Designing a nanobody against a GntR-type protein

The target was a helix-turn-helix (HTH) GntR-type domain-containing protein from Gammaproteobacteria, and the sequence used may represent just one domain. Its site was mostly helical, spanning residues 117 to 137 and 192 to 205. No binding measurements enter this account; every structure and every outcome was computed.

Target sequence: MSSANSVSHEIARCLRNEILRGHYRVGERLSSERDLSTRFAASRGAVREALLQLEQLGIISIQPGGVRVQSINSASLAILGPLMALNELPDGSIVDQFLQVFGLLTSSTAKSSVEKASAEQLSHMQELVAKLAEQSEQSQLVQVMPIKLLEYMTGVDDNLVLRLIGNDLKEHFVEQMLKVGVKPQLQLEVGPKLFKALSLSLAQKNGDAAAKAFQEYFDQLRLSVMDALELKKENYSQA

Starting nanobody sequence: DVQLVESGGGLVQPGGSLRLSCAASESIFGSSFPAWYRQGPGEQRELVAVIVGDSDTAYADSVKGRFTISRDNAKNMVYLLMSNLRPEDTAVYYCNRNILGPWGQGTQVTVSS

Co-folded model of the target and the binder:
């Protein structure tokens, strides 16, 4: 019975959002299963399942004396998407923190992959950079994201922990930014600057230089995303 | 097997100029980034210049403004025009697409003091 527990998911979502919005103090007891069953017009089994979902997220603790709200600092990374989706626009501070961490992970992957690369792998990275530079010159419409290069580097790095963290962060961020219509606009020179720095770093097999090149690129992307988000906030306040 | 042949080195006075050439037996540079490297006495091999894509170039800080890298795809050649040479530019110069090799014999550049 996969998603047939839509009632328990609705209860979990509602309580989760109340907790994330700060409707409960840390350590505060939630209503009993009986009272929640009455509130949601649902079986006690559905309520119990919802509370287990919340405990898995790390935002409540189920104890003999009752269910208590936990600090968001104890929560699973899985709350990041819901946290960013609480309001019509996500909190700029959380978006900024997310982009900083994503940039660090990408830079680390670039450094490690270049340092680990065999001659063949290094040559392939150079070919990918050359192809990106060629495409950027021909297109002129949109900066070419180095997705294929980053995917290849992730494979060379072969760090499962970084891959899993990166996947979760990317999924939550991309999905939410698309929903709110944030479209970052990079300056035309940002792509070519990245490709030039990468060509130098790859020719030297210099992982630190590759990491720096990506960090500078993602710093510009971060500024562009934050500007686009701020413009959306202005449009919403004019309604 | 692809062969890389560097040429154009020699003895030159400080402030002088040399033009190095790199011939490949086939199109080894293709879409790769052709580059020049050098290795001075007792030093590690270091990057000097690289061509990015078709026309963009990048240089090590130590040679920026003095050296110019270029290519002739029809002749399968890569060049390094070196001007305002200094004694610290004394090295064996190599062409390649990355620092891992394989390496040719290189061409010796000696800038007399």

Residues are numbered sequentially along each chain, not by an antibody scheme. Replacements were always in the nanobody, and each step was compared with the current lead, the best design up to that point. The first lead was the starting nanobody, which could not be placed on the target with confidence.

Step 1 combined T57K+L100Y, and predicted binding was weaker. CDR2 gained a long, positive side chain, and CDR3 traded leucine for a larger aromatic one. Neither design had a trustworthy binding mode, so contacts could not explain the decline.

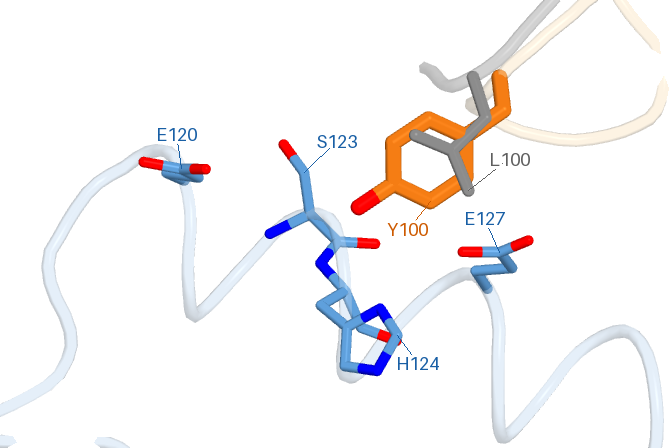
L100Y near target E120, S123, H124 and E127, with the old binder overlaid on the new pose, the old side chain in gray, the new in orange and target residues in blue. These views use one predicted model apiece and draw its polar contacts as dashes; the description keeps to bonds found in a majority of the models.

In step 2, N98F+L100N was predicted to impair binding. Within CDR3, a polar position became hydrophobic and a hydrophobic one became polar. The nanobody's placement remained uncertain, and neither replacement could be blamed individually.

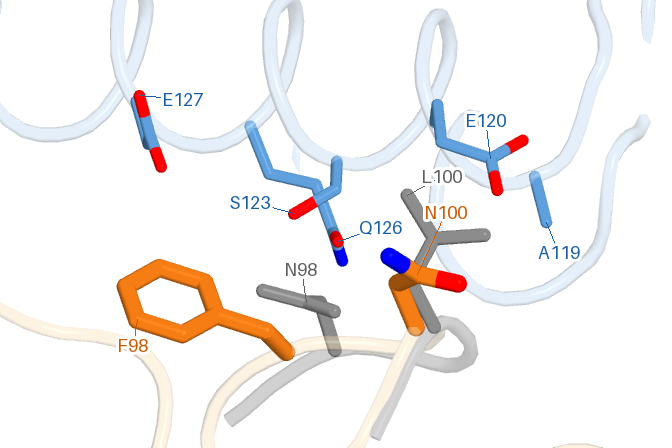
N98F+L100N with target A119, E120, S123, Q126 and E127, the old binder superimposed on the new pose.

Step 3, N98E+L100N, gave weaker predicted binding. Position 98 now carried a negative charge instead of a ring. Two very different residues there had fared poorly, but both came with L100N, which could have been the common cause. There were no reliable contacts to settle the matter.

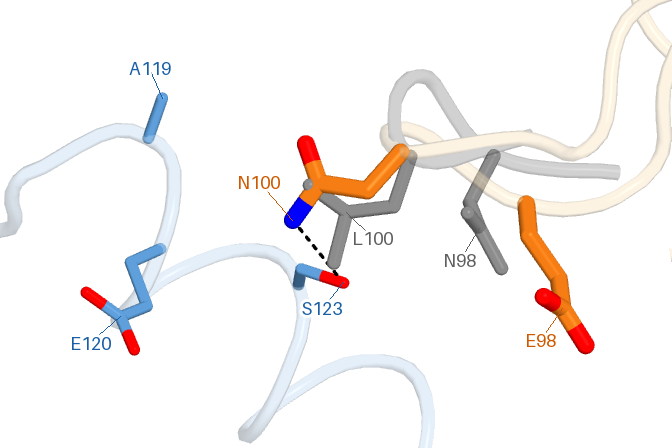
N98E+L100N beside target A119, E120 and S123, with the old binder overlaid on the new pose.

With F33I+N98M in step 4, predicted binding was weaker. The pair removed an aromatic ring from CDR1 and a hydrogen-bonding amide from CDR3, putting nonpolar chains in both places. The model again offered no dependable interface.

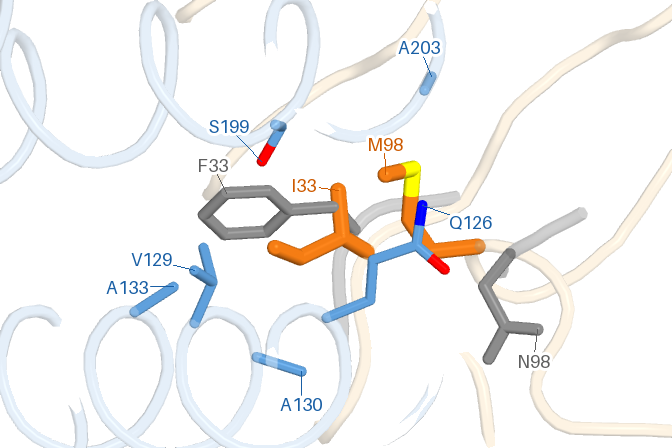
F33I+N98M with target Q126, V129, A130, A133, S199 and A203, the old binder superimposed on the new pose.

Step 5 introduced F33T+N98E, which was predicted to impair binding. The same positions received a small polar residue and an acid. Making them polar thus worked no better than making them nonpolar, and the binding mode stayed unresolved.

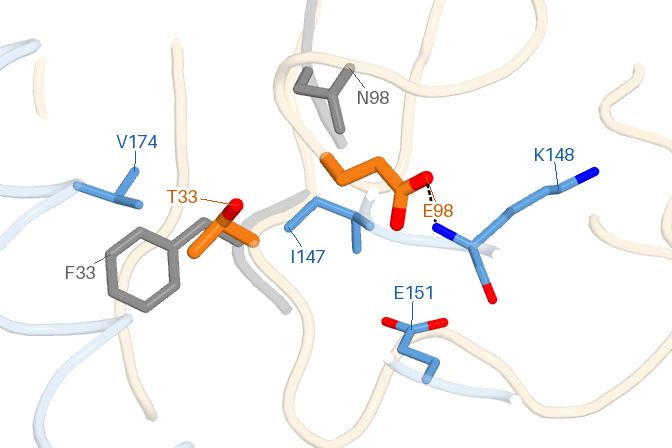
F33T+N98E near target I147, K148, E151 and V174, with the old binder overlaid on the new pose.

For R97V+I99Q in step 6, predicted binding was weaker. CDR3 lost a positive charge at one position and a branched hydrophobic side chain at another. Without a credible placement, neither loss could be tied to a target residue.

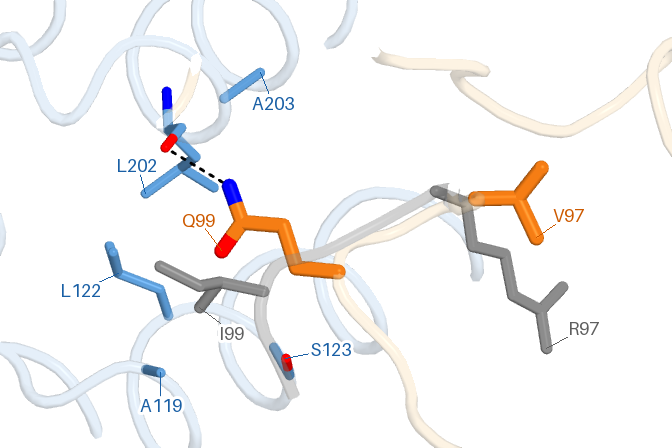
R97V+I99Q with target A119, L122, S123, L202 and A203, the old binder superimposed on the new pose.

Step 7 made the CDR2 replacements T57I+A58S, and these were predicted to impair binding. In effect, a hydroxyl group moved from position 57 to its neighbor, while 57 became bulkier and more hydrophobic. How the nanobody met the target was still unclear.

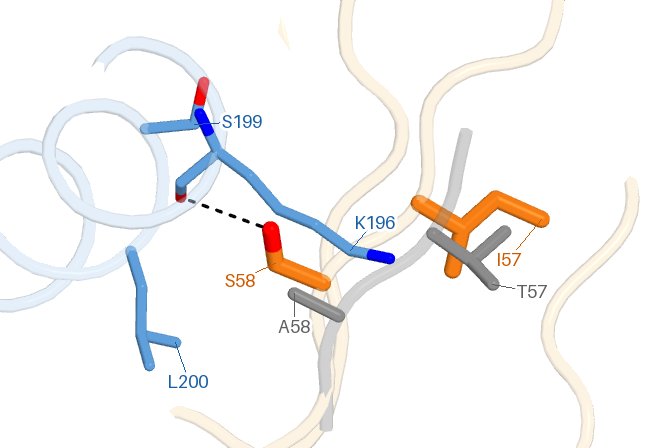
T57I+A58S near target K196, S199 and L200.

In step 8, F33D+V52A left predicted binding weaker. Both replacements removed hydrophobic surface, from CDR1 and CDR2 respectively, and the aspartate added a charge that would be costly to bury. That offered a possible reason, though no firm contacts supported it.

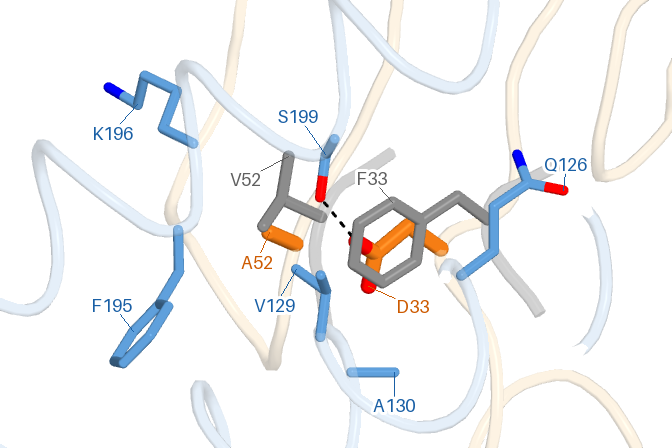
F33D+V52A with target Q126, V129, A130, F195, K196 and S199.

S31I+L100D, in step 9, was predicted to impair binding. CDR1 gained a hydrophobic side chain and CDR3 lost one to an acid, with the pose still in doubt. Tyrosine, asparagine and aspartate had now all replaced L100 in poorer designs, though never alone.

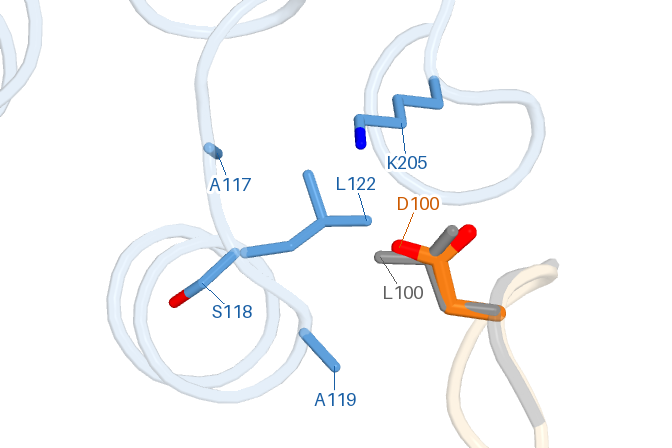
L100D near target A117, S118, A119, L122 and K205.

Step 10 tested T57I by itself, and predicted binding was weaker. The isoleucine therefore did not need A58S to cause a decline, although no reliable contacts showed why. The starting nanobody remained the current lead, with none of these replacements kept.

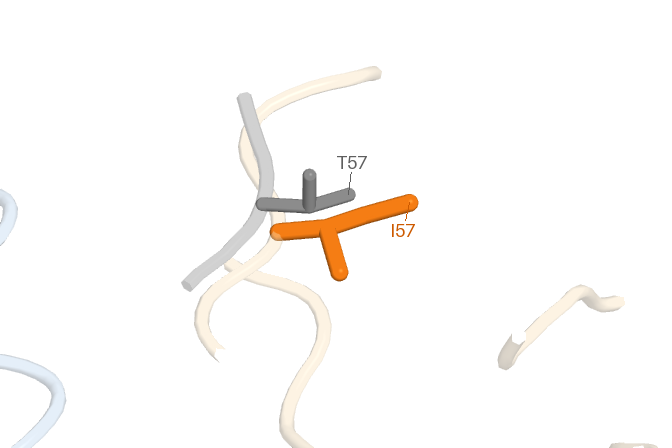
T57I, with no target residue close enough to be drawn.

Step 11 paired G53A+D56F in CDR2, and predicted binding was stronger. Where the old residues had no assignable partners, F56 now packed against target A133, E137 and P192, and A53 lightly brushed target E137. Alanine and proline offer nonpolar surfaces that suit a phenyl ring, and removing the aspartate may also have avoided repulsion from E137. Alanine at 53 could have stiffened the loop, so the credit belonged to the pair. This design became the current lead.

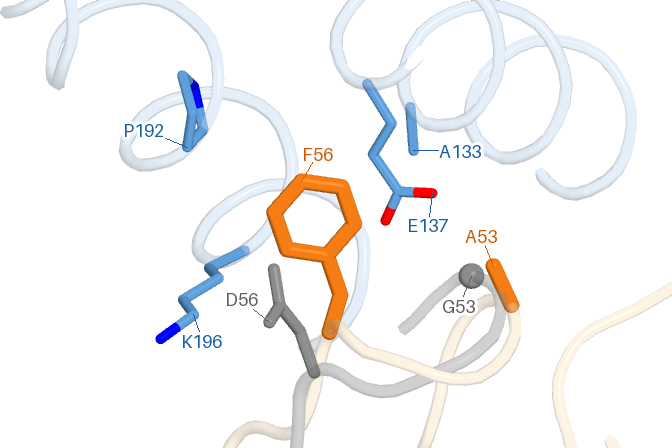
G53A+D56F with target A133, E137, P192 and K196.

In step 12, V52A+Y59N left predicted binding about the same. V52 had packed against target A130, whereas the shorter alanine only grazed A130, A133 and S199. CDR2 position 59 made marginal contact with target L200 as either tyrosine or asparagine. Meanwhile, nanobody S55 gained packing on target E137, and F56 on target S136 and F195. These gains may have offset the looser fit at 52. The current lead was retained.

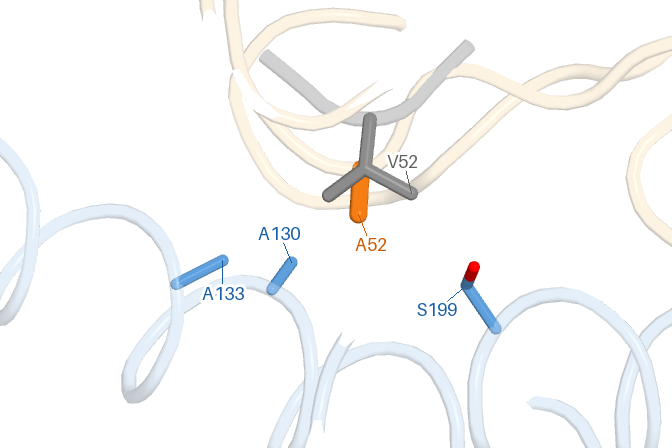
V52A near target A130, A133 and S199.

Step 13 brought F29S+G101L, which was predicted to improve binding. CDR1 position 29 had no consistent target contact before or after. In CDR3, G101 had none either, and the leucine only just reached target A119.

The larger changes lay elsewhere. Nanobody N98 gave up a hydrogen bond to target Q126 and formed one to the backbone of A119, while the backbone of nanobody R97 also lost its bond to Q126. Nanobody V50 shifted its packing from target L200 to A203, and F56 gained target F195. Replacing a flexible glycine may have reshaped CDR3 and reseated the binder, but a contribution from F29S could not be excluded. Both replacements were carried forward in the new lead.

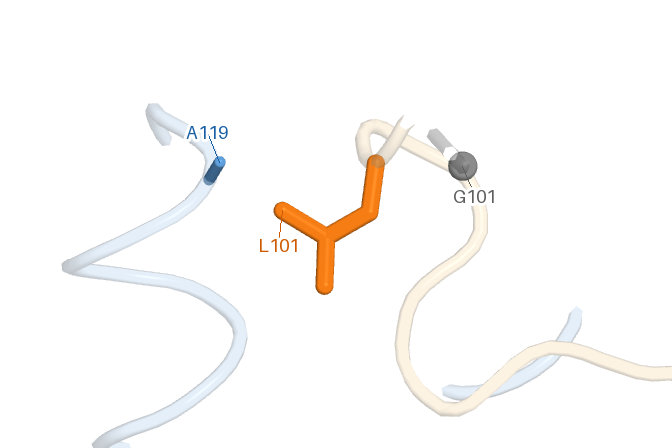
G101L beside target A119.

With S55N+F56L in step 14, predicted binding was essentially unchanged. In CDR2, S55 had only skimmed target E137, while the longer asparagine packed against it and formed a hydrogen bond, as suits an amide facing a carboxylate. F56 had covered target A133, P192, F195 and K196, but the smaller leucine kept only K196. Nanobody V52 also moved from target A130 to S199. A polar gain plausibly balanced a loss of nonpolar packing, and the current lead stayed in place.

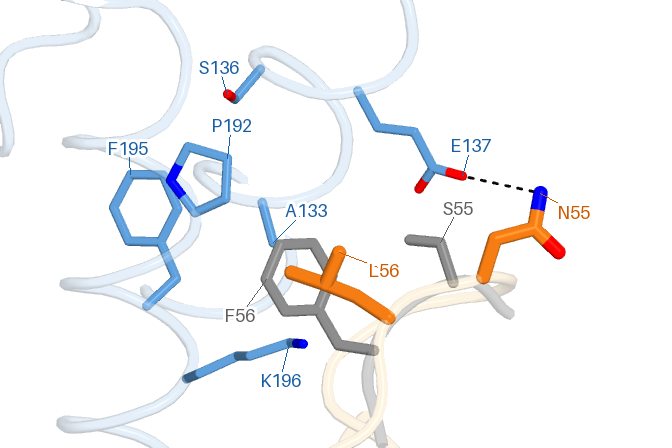
S55N+F56L with target A133, S136, E137, P192, F195 and K196.

Step 15, P34L in CDR1, was predicted to improve binding. Neither proline nor leucine made lasting contact with the target, but the neighboring F33 gained packing on target L202. Proline restricts the backbone, so its removal may have let the ring reach that hydrophobic partner. Because it came alone, this replacement could be credited with the gain, and it was kept.

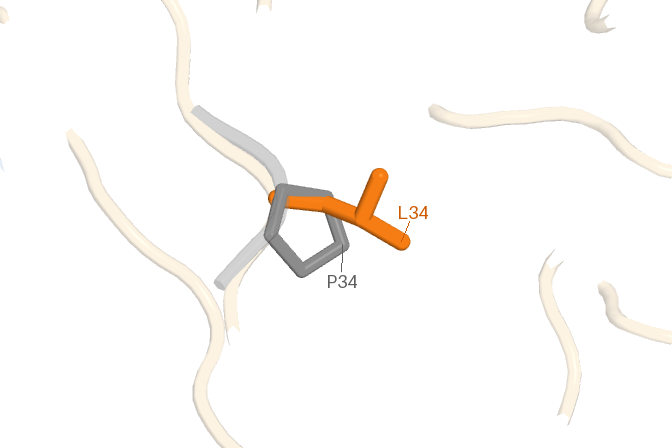
P34L, with no target residue near enough to be shown.

The best design overall carried F29S+P34L+G53A+D56F+G101L. Its predicted binding was far stronger than that of the starting nanobody, and its interface was modelled with confidence.

Final nanobody sequence: DVQLVESGGGLVQPGGSLRLSCAASESISGSSFLAWYRQGPGEQRELVAVIVADSFTAYADSVKGRFTISRDNAKNMVYLLMSNLRPEDTAVYYCNRNILLPWGQGTQVTVSS

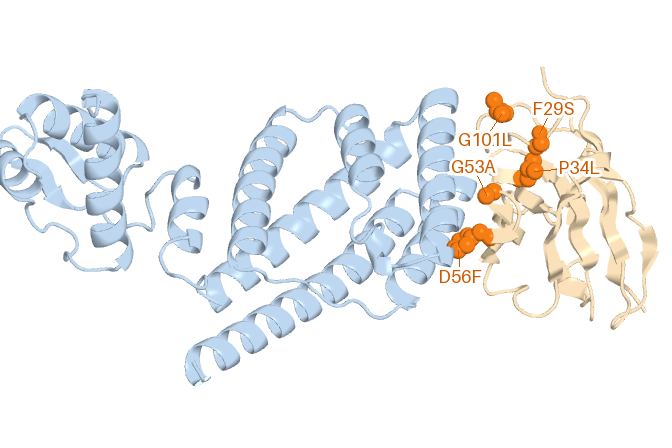
The whole final complex, with the target in pale blue, the binder in pale orange and the side chains that differ from the start as orange spheres.

For this target, the predictions favored nonpolar packing across both helical stretches, supported by a few hydrogen bonds. Nanobody F33 lay against target Q126, V129, S199 and L202, and F56 against A133, P192, F195 and K196. A broad aromatic side chain suited each position, although leucine at 56 was tolerated alongside asparagine at 55. Compact nonpolar residues filled in around them, with V50 on target S199 and A203, V52 on A130, A53 on E134, and A58 on K196 and L200. Nanobody S32 rested against target E127.

In CDR3, the models favored an amide at 98 followed by hydrophobic side chains. N98 hydrogen-bonded to target S123 and the A119 backbone and packed on L122. I99 lay against target Q204 and K205, and L100 against S118, A119, L122 and K205. The framework contributed too: Y37 packed on target A203 and hydrogen-bonded to its backbone, while L47 packed on L200, A203 and Q204 and bonded to Q204 through its own backbone. Positions with little or no contact also mattered, with leucine preferred to proline at 34, and serine at 29 favored together with leucine at 101.

The predictions argued against isoleucine at 57 and, more tentatively, against replacing F33, N98 or L100 or making R97V+I99Q. All of those changes were judged without a reliable binding mode, and only T57I was tested alone. Still, F33, N98, I99 and L100 all lay in the final modelled interface, which made them sensible residues to preserve.